# Substitutions in a minibinder against a phosphocholine cytidylyltransferase family protein

The target is a bacterial phosphocholine cytidylyltransferase family protein.

Target sequence: MRPRHAIILAAGMGTRLRPIGHHGPKGALVLHQRSIVEDSVQRLLHAGIERITLVTGYQADFYRSLADSMPAAINCVHNPEYADSGSMYSLYLAREQVDGDFLLLESDLIYEQRALSVVLEDPAENLLLLSGKTGAGDEVYVAADQEQRLLAMSKRRDELHGEIAGELVGISKISTGLFAAMCSHAGAHFRDRASLHLDYETDAMVAAGRNVPIYCVTIDDLLWSEIDDAAHYRRAVEIDRLIRNRDAAA

Starting binder sequence: NGSFGNWSPVEREAYALLSEAGGEDAQEIEREIDKALDRNPDGRLTDEQAEAFVKALREAAERERRRR

Modelled complex:
Amino acid sequence: MRPRHAIILAAGMGTRLRPIGHHGPKGALVLHQRSIVEDSVQRLLHAGIERITLVTGYQADFYRSLADSMPAAINCVHNPEYADSGSMYSLYLAREQVDGDFLLLESDLIYEQRALSVVLEDPAENLLLLSGKTGAGDEVYVAADQEQRLLAMSKRRDELHGEIAGELVGISKISTGLFAAMCSHAGAHFRDRASLHLDYETDAMVAAGRNVPIYCVTIDDLLWSEIDDAAHYRRAVEIDRLIRNRDAAA
Amino acid sequence: NGSFGNWSPVEREAYALLSEAGGEDAQEIEREIDKALDRNPDGRLTDEQAEAFVKALREAAERERRRR
């Protein structure tokens, strides 16, 4: 059964985007007419998602206003530690919202519609979307075995051995079983380390994936970008134009 | 207000260096910048903070180049 729930991790401050004049949260960036998070929400609704949880932090009122303005069931979960916590802490705060399998997205993405279709239609319960080489900078490289099972992820290519399956897009299908394992790992970390810094992908997912299989699907020519800094922004302006052209042709 | 034109020259330099930075040291510096922005009542770095972050970011960039 396809997930009908999506969680968007939207707590980030977007500090690396300040050089292009952006002061809002990352998801509030506008490339064309609407914010990138509003575009993402619209794509999720088009793909059949029925409920969206936004995990907010920095300037949360933007996301609350967005949720109030949209016709879908969108709720916000607030991370008050957004300036001093990692992405897994934001996801952890949403744990009471999870009542089934869900789609997990980062808020700083632009992507074409087939990114969602491919992930939602794949039979794997736990699935990471990967792309081919982007050259964007700040890539998360993903190693997988011959059956496309996740082995490791790293921001440093030289830390990975074996075949690189692709670069992490930041759109994942997560079962309740995988989520429980990620939360168990995270809860222990938060208690034992007195730190809220833990990445959902390179830390929690890799740790949980040792016992709960996570698979990868790669779209080599996927039109997408994360937008976390000025270089990403400059690249993303053209990618957004290409995505809009593909939308119009469909 | 929040417009780009409100920042001092050293604030702008800190953000420019951060935007170009990579590696674990730069990520840690970004976390410290984020905490400073959150604590400060106007949501901005003081010139003293920005100067310290510029220095730290330059040192981190030098270390990253040497790790290759």

All structures here are computer models, and the effects on binding are predicted from them rather than measured.

## Step 1: Y15W

Binder Tyr15, in helix 1, lies against target Thr15, Arg18 and Pro19 and hydrogen-bonds to Arg18. Versus the starting design, Y15W is predicted to bind far worse. The variant has no reliable placement on the target. The indole may be too wide for this site, and it lacks tyrosine's hydroxyl. The start remains the working design.

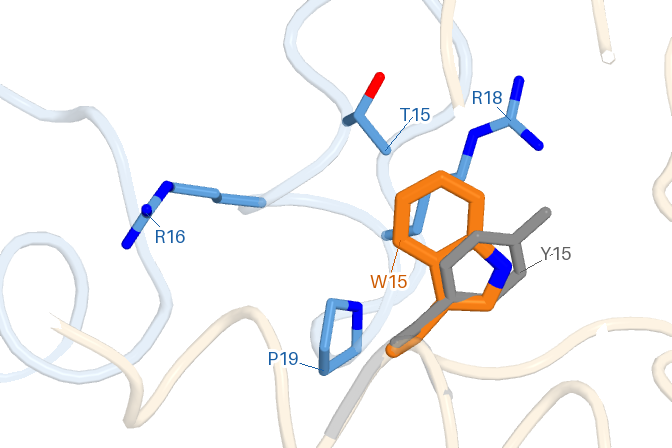
Y15W laid onto the earlier pose, with the old side chain gray, the new one orange, and target Thr15, Arg16, Arg18 and Pro19 blue. Only one of the repeated predictions is pictured each time, with dashes for its possible hydrogen bonds; some don't hold up in repeat predictions, and the text doesn't count them.

## Step 2: E30K/D34E

In binder helix 2, Glu30 rests on target Arg16, while Asp34 touches target Met13 and Ala83 and hydrogen-bonds to Thr15. The E30K/D34E variant is modelled as a far weaker binder than the working design and is dropped. No dependable complex emerges. Lysine could repel Arg16, and the longer glutamate could overshoot Thr15, but this step cannot separate the two.

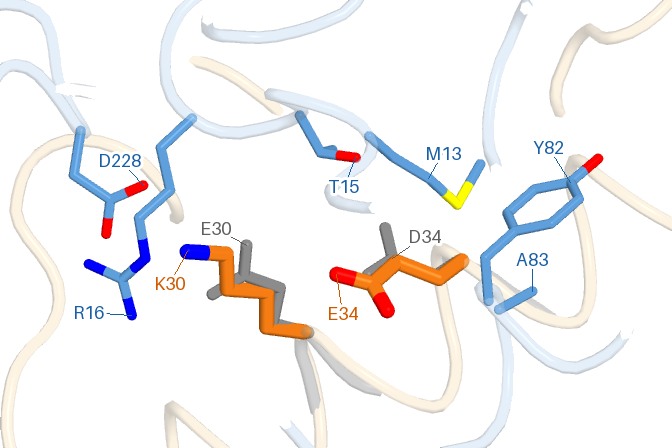
E30K/D34E laid onto the earlier pose, near target Met13, Thr15, Arg16 and Ala83.

## Step 3: E30G

E30G alone removes the binder side chain that lies on target Arg16, and predicted affinity falls steeply. The binding geometry becomes uncertain. Both glycine and lysine take away an acid beside the arginine, which suggests that the charge matters. Glycine may also loosen the helix. Glu30 stays.

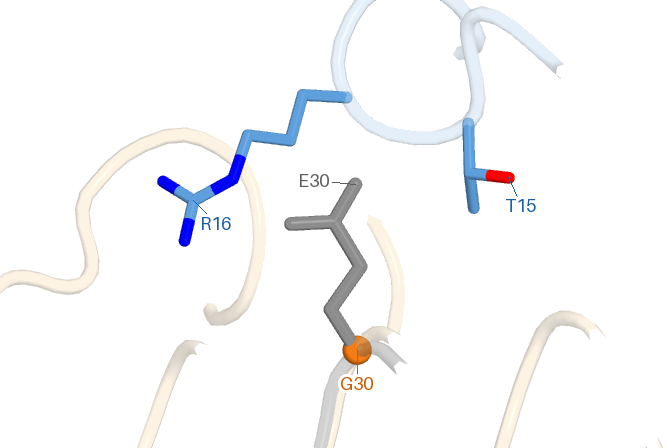
E30G laid onto the earlier pose, beside target Thr15 and Arg16.

## Step 4: Y15T

Threonine replaces the binder ring that covers target Thr15, Arg18 and Pro19. The computed outcome for target engagement is a large loss, so Tyr15 stays. The variant finds no convincing pose. Threonine has a hydroxyl, but is probably too short to reach Arg18 or cover the same surface.

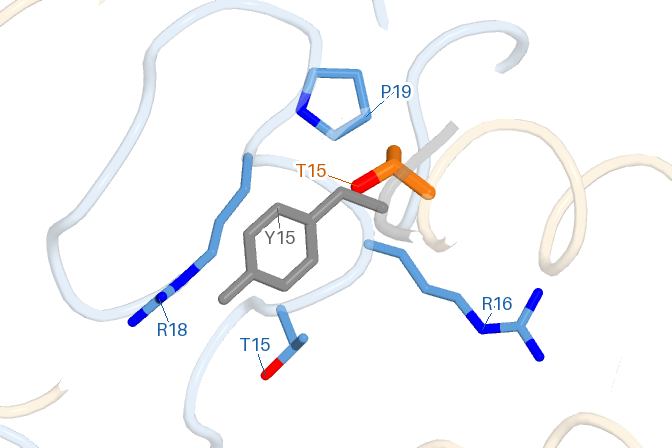
Y15T laid onto the earlier pose, with target Thr15, Arg18 and Pro19.

## Step 5: Y15R

Arginine takes the place of the same binder tyrosine, the hydrogen-bond partner of target Arg18. The variant is expected to bind much less strongly than the working design and is set aside. Its placement is again unreliable. Repulsion from target Arg16 and Arg18 may contribute, but losses with three different replacements point to a need for tyrosine's particular shape and hydroxyl.

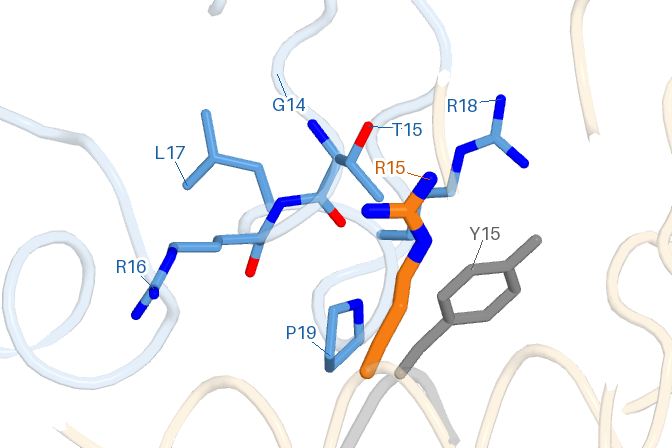
Y15R laid onto the earlier pose, along target Gly14 through Pro19.

## Step 6: L18R

Binder Leu18, in helix 1, sits against target Thr15 and Arg16. Against the working design, L18R is predicted to make a far poorer binder, so leucine is retained. No trustworthy interface forms, plausibly because a compact nonpolar contact gives way to a positive charge beside Arg16.

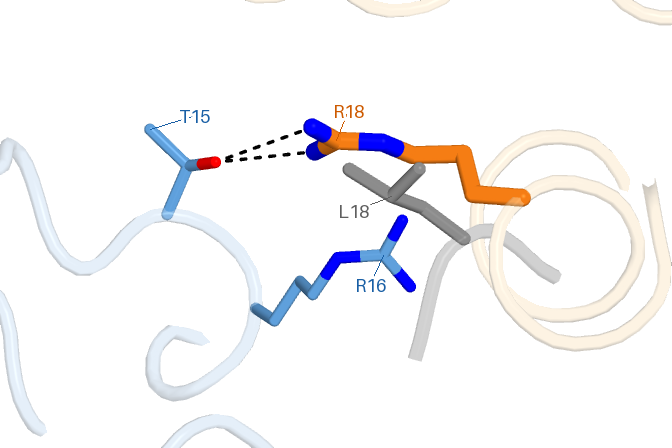
L18R with target Thr15 and Arg16.

## Step 7: K35R

Binder Lys35, in helix 2, forms a salt bridge with target Asp84. Versus the working design, K35R is predicted to bind better. Arg35 keeps the same packing and salt bridge, so the contacts alone do not explain the gain. Its flat guanidinium group may pair more favorably with the carboxylate. K35R enters the working design.

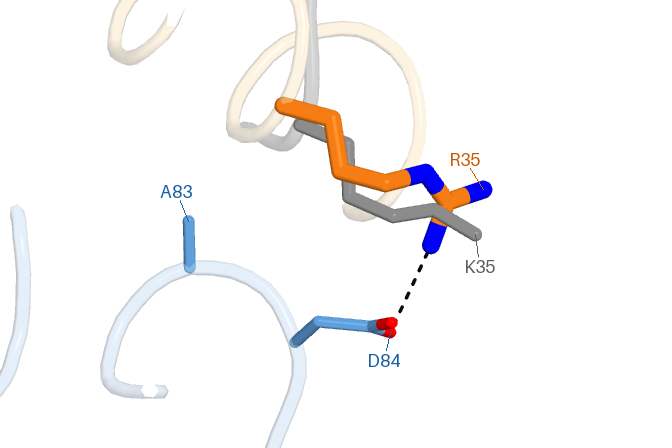
K35R with target Ala83 and Asp84.

## Step 8: D34I

In the working design, binder Asp34 touches target Met13 and hydrogen-bonds to Thr15. The D34I variant is modelled as a much weaker binder and is dropped. It has no well-defined pose. Isoleucine's side chain cannot accept the hydrogen bond. A need for a short acceptor would also fit step 2, although D34E is not isolated there.

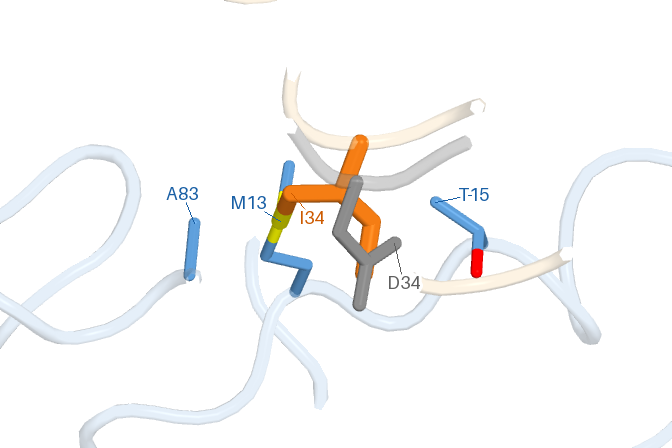
D34I with target Met13, Thr15 and Ala83.

## Step 9: R31K

Binder Arg31, in helix 2, leans on target His197. With R31K, predicted affinity drops sharply, so arginine stays. The variant cannot be placed with confidence. Lysine preserves the charge, which suggests that arginine's reach or flat end is what suits the histidine.

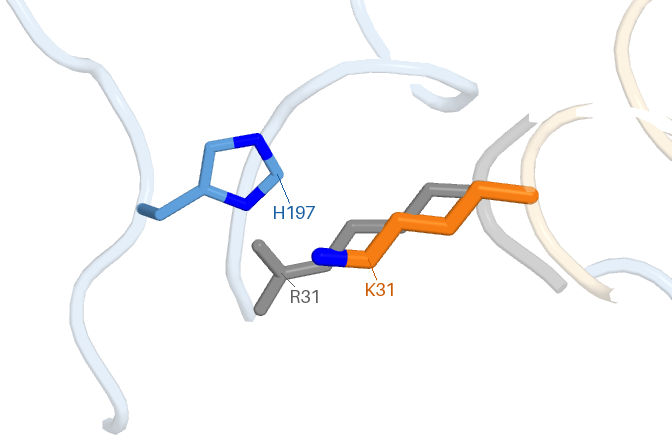
R31K with target His197.

## Step 10: G22K

Binder Gly22 lies in a loop and makes no consistent contact with the target. The computed outcome of G22K is an improvement in binding, and it is carried forward. Lys22 has no steady partner in this model either, so direct contacts do not account for the result. Reduced loop flexibility or longer-range charge attraction might contribute.

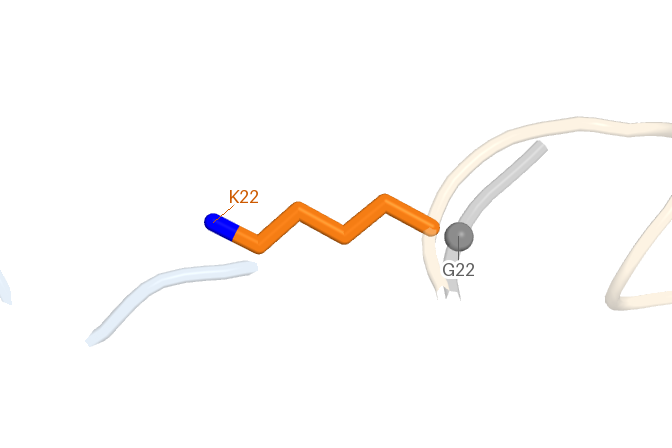
G22K, with no target residue close enough to be drawn.

## Step 11: A16L/R31V

Binder Ala16, in helix 1, grazes target Pro19, and binder Arg31 rests on target His197. The A16L/R31V variant is expected to bind far less strongly than the working design and is not kept. Leu16 still only brushes Pro19, while Val31 makes faint contact with target Ala83, Asp84 and His197. Losing the arginine's packing would fit step 9, but a cost from Leu16 cannot be excluded.

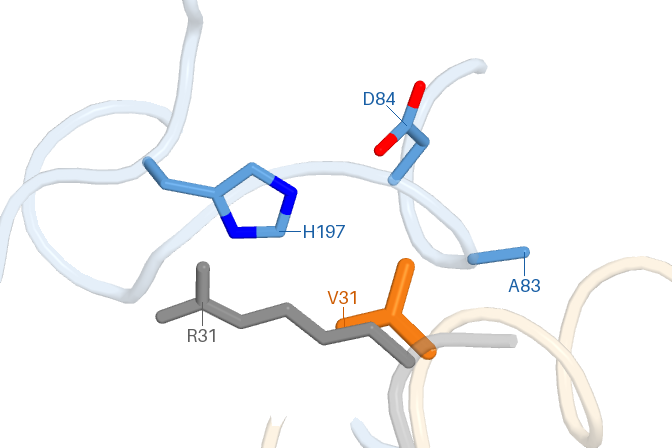
R31V with target Ala83, Asp84 and His197.

## Step 12: S19R

Binder Ser19, in helix 1, hydrogen-bonds to the backbone of target Arg16 and Ala230 and touches Pro19. Against the working design, S19R is predicted to leave a much poorer binder, so serine stays. No credible pose results. Serine's small hydroxyl bridges two stretches of target backbone, in a space probably too tight for arginine.

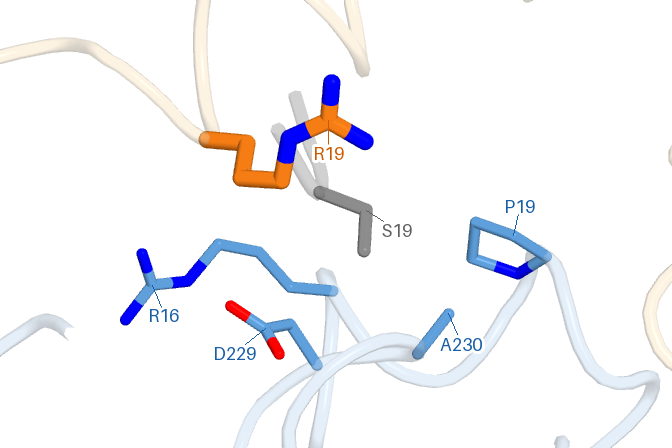
S19R with target Arg16, Pro19, Asp229 and Ala230.

## Step 13: F4Y/L37H

Binder loop residue Phe4 lies across target Pro19, Ile20 and Gly21, and binder Leu37, in helix 2, meets target Met13 and Arg18. Versus the working design, F4Y/L37H is predicted to bind far worse and is discarded. Its position on the target is uncertain. Both substitutions add polarity to nonpolar contacts, and either could be responsible.

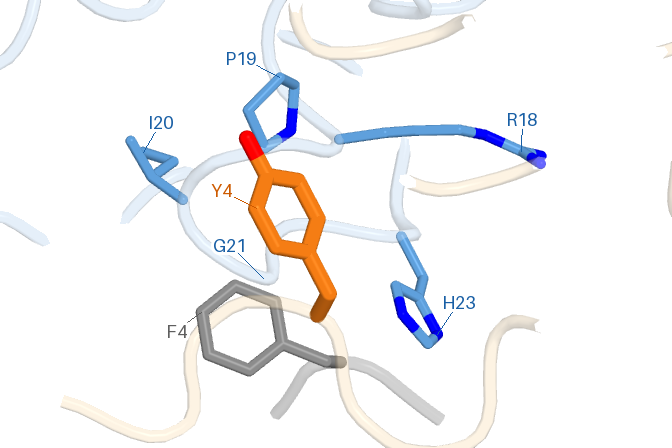
F4Y laid onto the earlier pose, near target Pro19, Ile20, Gly21 and His23.

## Step 14: G2F

Binder Gly2, in the N-terminal loop, only skims target Ile20 and Gly21. The G2F variant is about level with the working design in predicted binding and is not adopted. Phe2 reaches target Gly21, His22, Leu29 and Tyr233. The cost of ordering a flexible terminus may offset this extra packing.

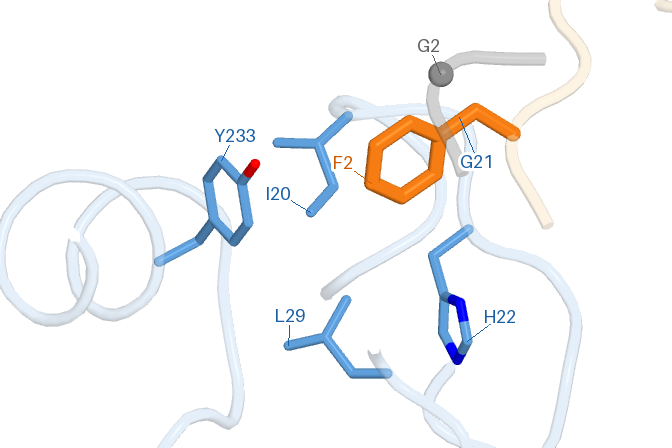
G2F with target Gly21, His22, Leu29 and Tyr233.

## Step 15: W7E/D38V

Binder loop residue Trp7 covers target Arg18 and His23. Binder Asp38, in helix 2, hydrogen-bonds to target Tyr82 and lies against it and Ala83. With W7E/D38V, predicted affinity rises, and both substitutions join the working design.

Glu7 hydrogen-bonds to target His23, while Val38 gives up the Tyr82 hydrogen bond and nestles among target Met13, Tyr82 and Ala83. Elsewhere, binder Tyr15 regains contact with target Thr15, and binder Asp34 with target Ala83, while binder Gly43 loses a backbone hydrogen bond to target Arg18. Valine plausibly suits its largely nonpolar patch, and glutamate its basic surroundings, but neither can be credited alone.

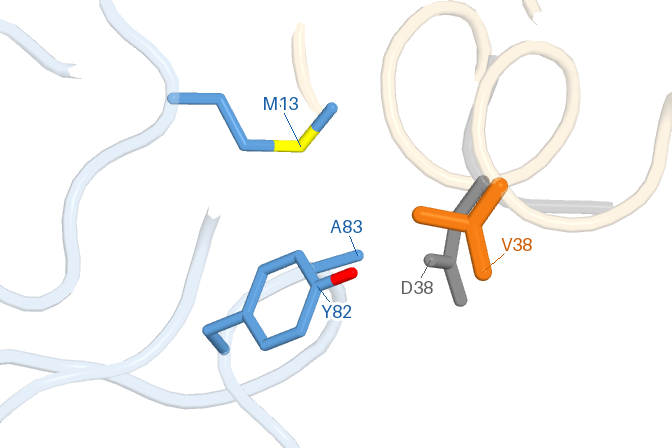
D38V with target Met13, Tyr82 and Ala83.

## Step 16: E7L

Leucine replaces binder Glu7, the hydrogen-bond partner of target His23. The computed outcome for binding is a large loss, so glutamate stays. Leu7 lies on target Arg18 instead, and the bond from binder Gly43 to that arginine returns. Binder Leu18 loses target Thr15, and binder Ser19 loses both its contact with target Pro19 and its bond to the Ala230 backbone. Removing the polar link may shift the binder enough to unseat helix 1.

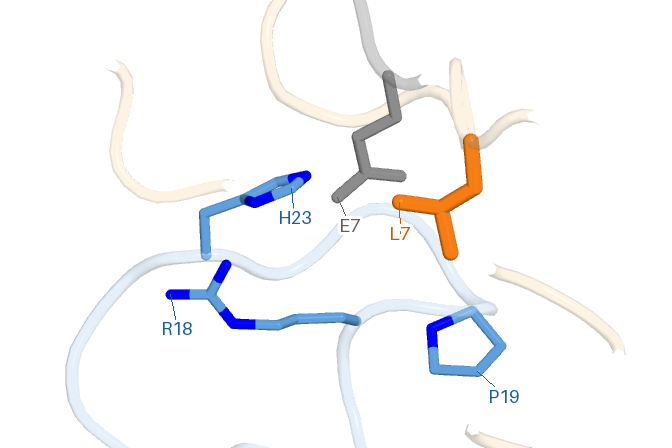
E7L with target Arg18, Pro19 and His23.

## The final design

The best design of the series carries W7E/G22K/K35R/D38V and is predicted to bind far better than the start.

Final sequence: NGSFGNESPVEREAYALLSEAKGEDAQEIEREIDRALVRNPDGRLTDEQAEAFVKALREAAERERRRR

Its interface is modelled with confidence. Binder Glu30 forms a salt bridge with target Arg16, which also hydrogen-bonds to the backbone of binder Leu18 and Ala21. Binder Lys22 now pairs with target Asp138, a possible reason for its benefit that is not evident in step 10.

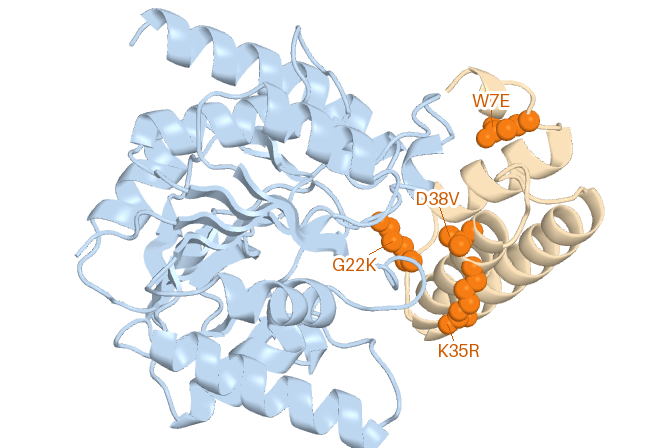
The final complex, with the target pale blue, the binder pale orange and the side chains that differ from the start as orange spheres.

## What this target wants from a binder

The predictions favor a close fit around target Thr15, Arg16, Arg18 and Pro19. Binder helix 1 supplies tyrosine's ring and hydroxyl at 15, a nonpolar leucine at 18 and a small hydrogen-bonding serine at 19.

On helix 2, they favor an acid at 30 for target Arg16, a short acceptor at 34 for target Thr15, and arginine over lysine at 31 and 35, facing target His197 and Asp84. Nonpolar residues at 37 and 38 appear to suit the surface around target Met13, though that evidence comes from paired substitutions. In the binder's loops, glutamate is preferred to leucine at 7, and lysine to glycine at 22.

The predictions disfavor positive charge at binder positions 15, 18 and 19, resizing Tyr15, and removing the acids at 30 or 34. Extra aromatic packing at position 2 brings no predicted gain.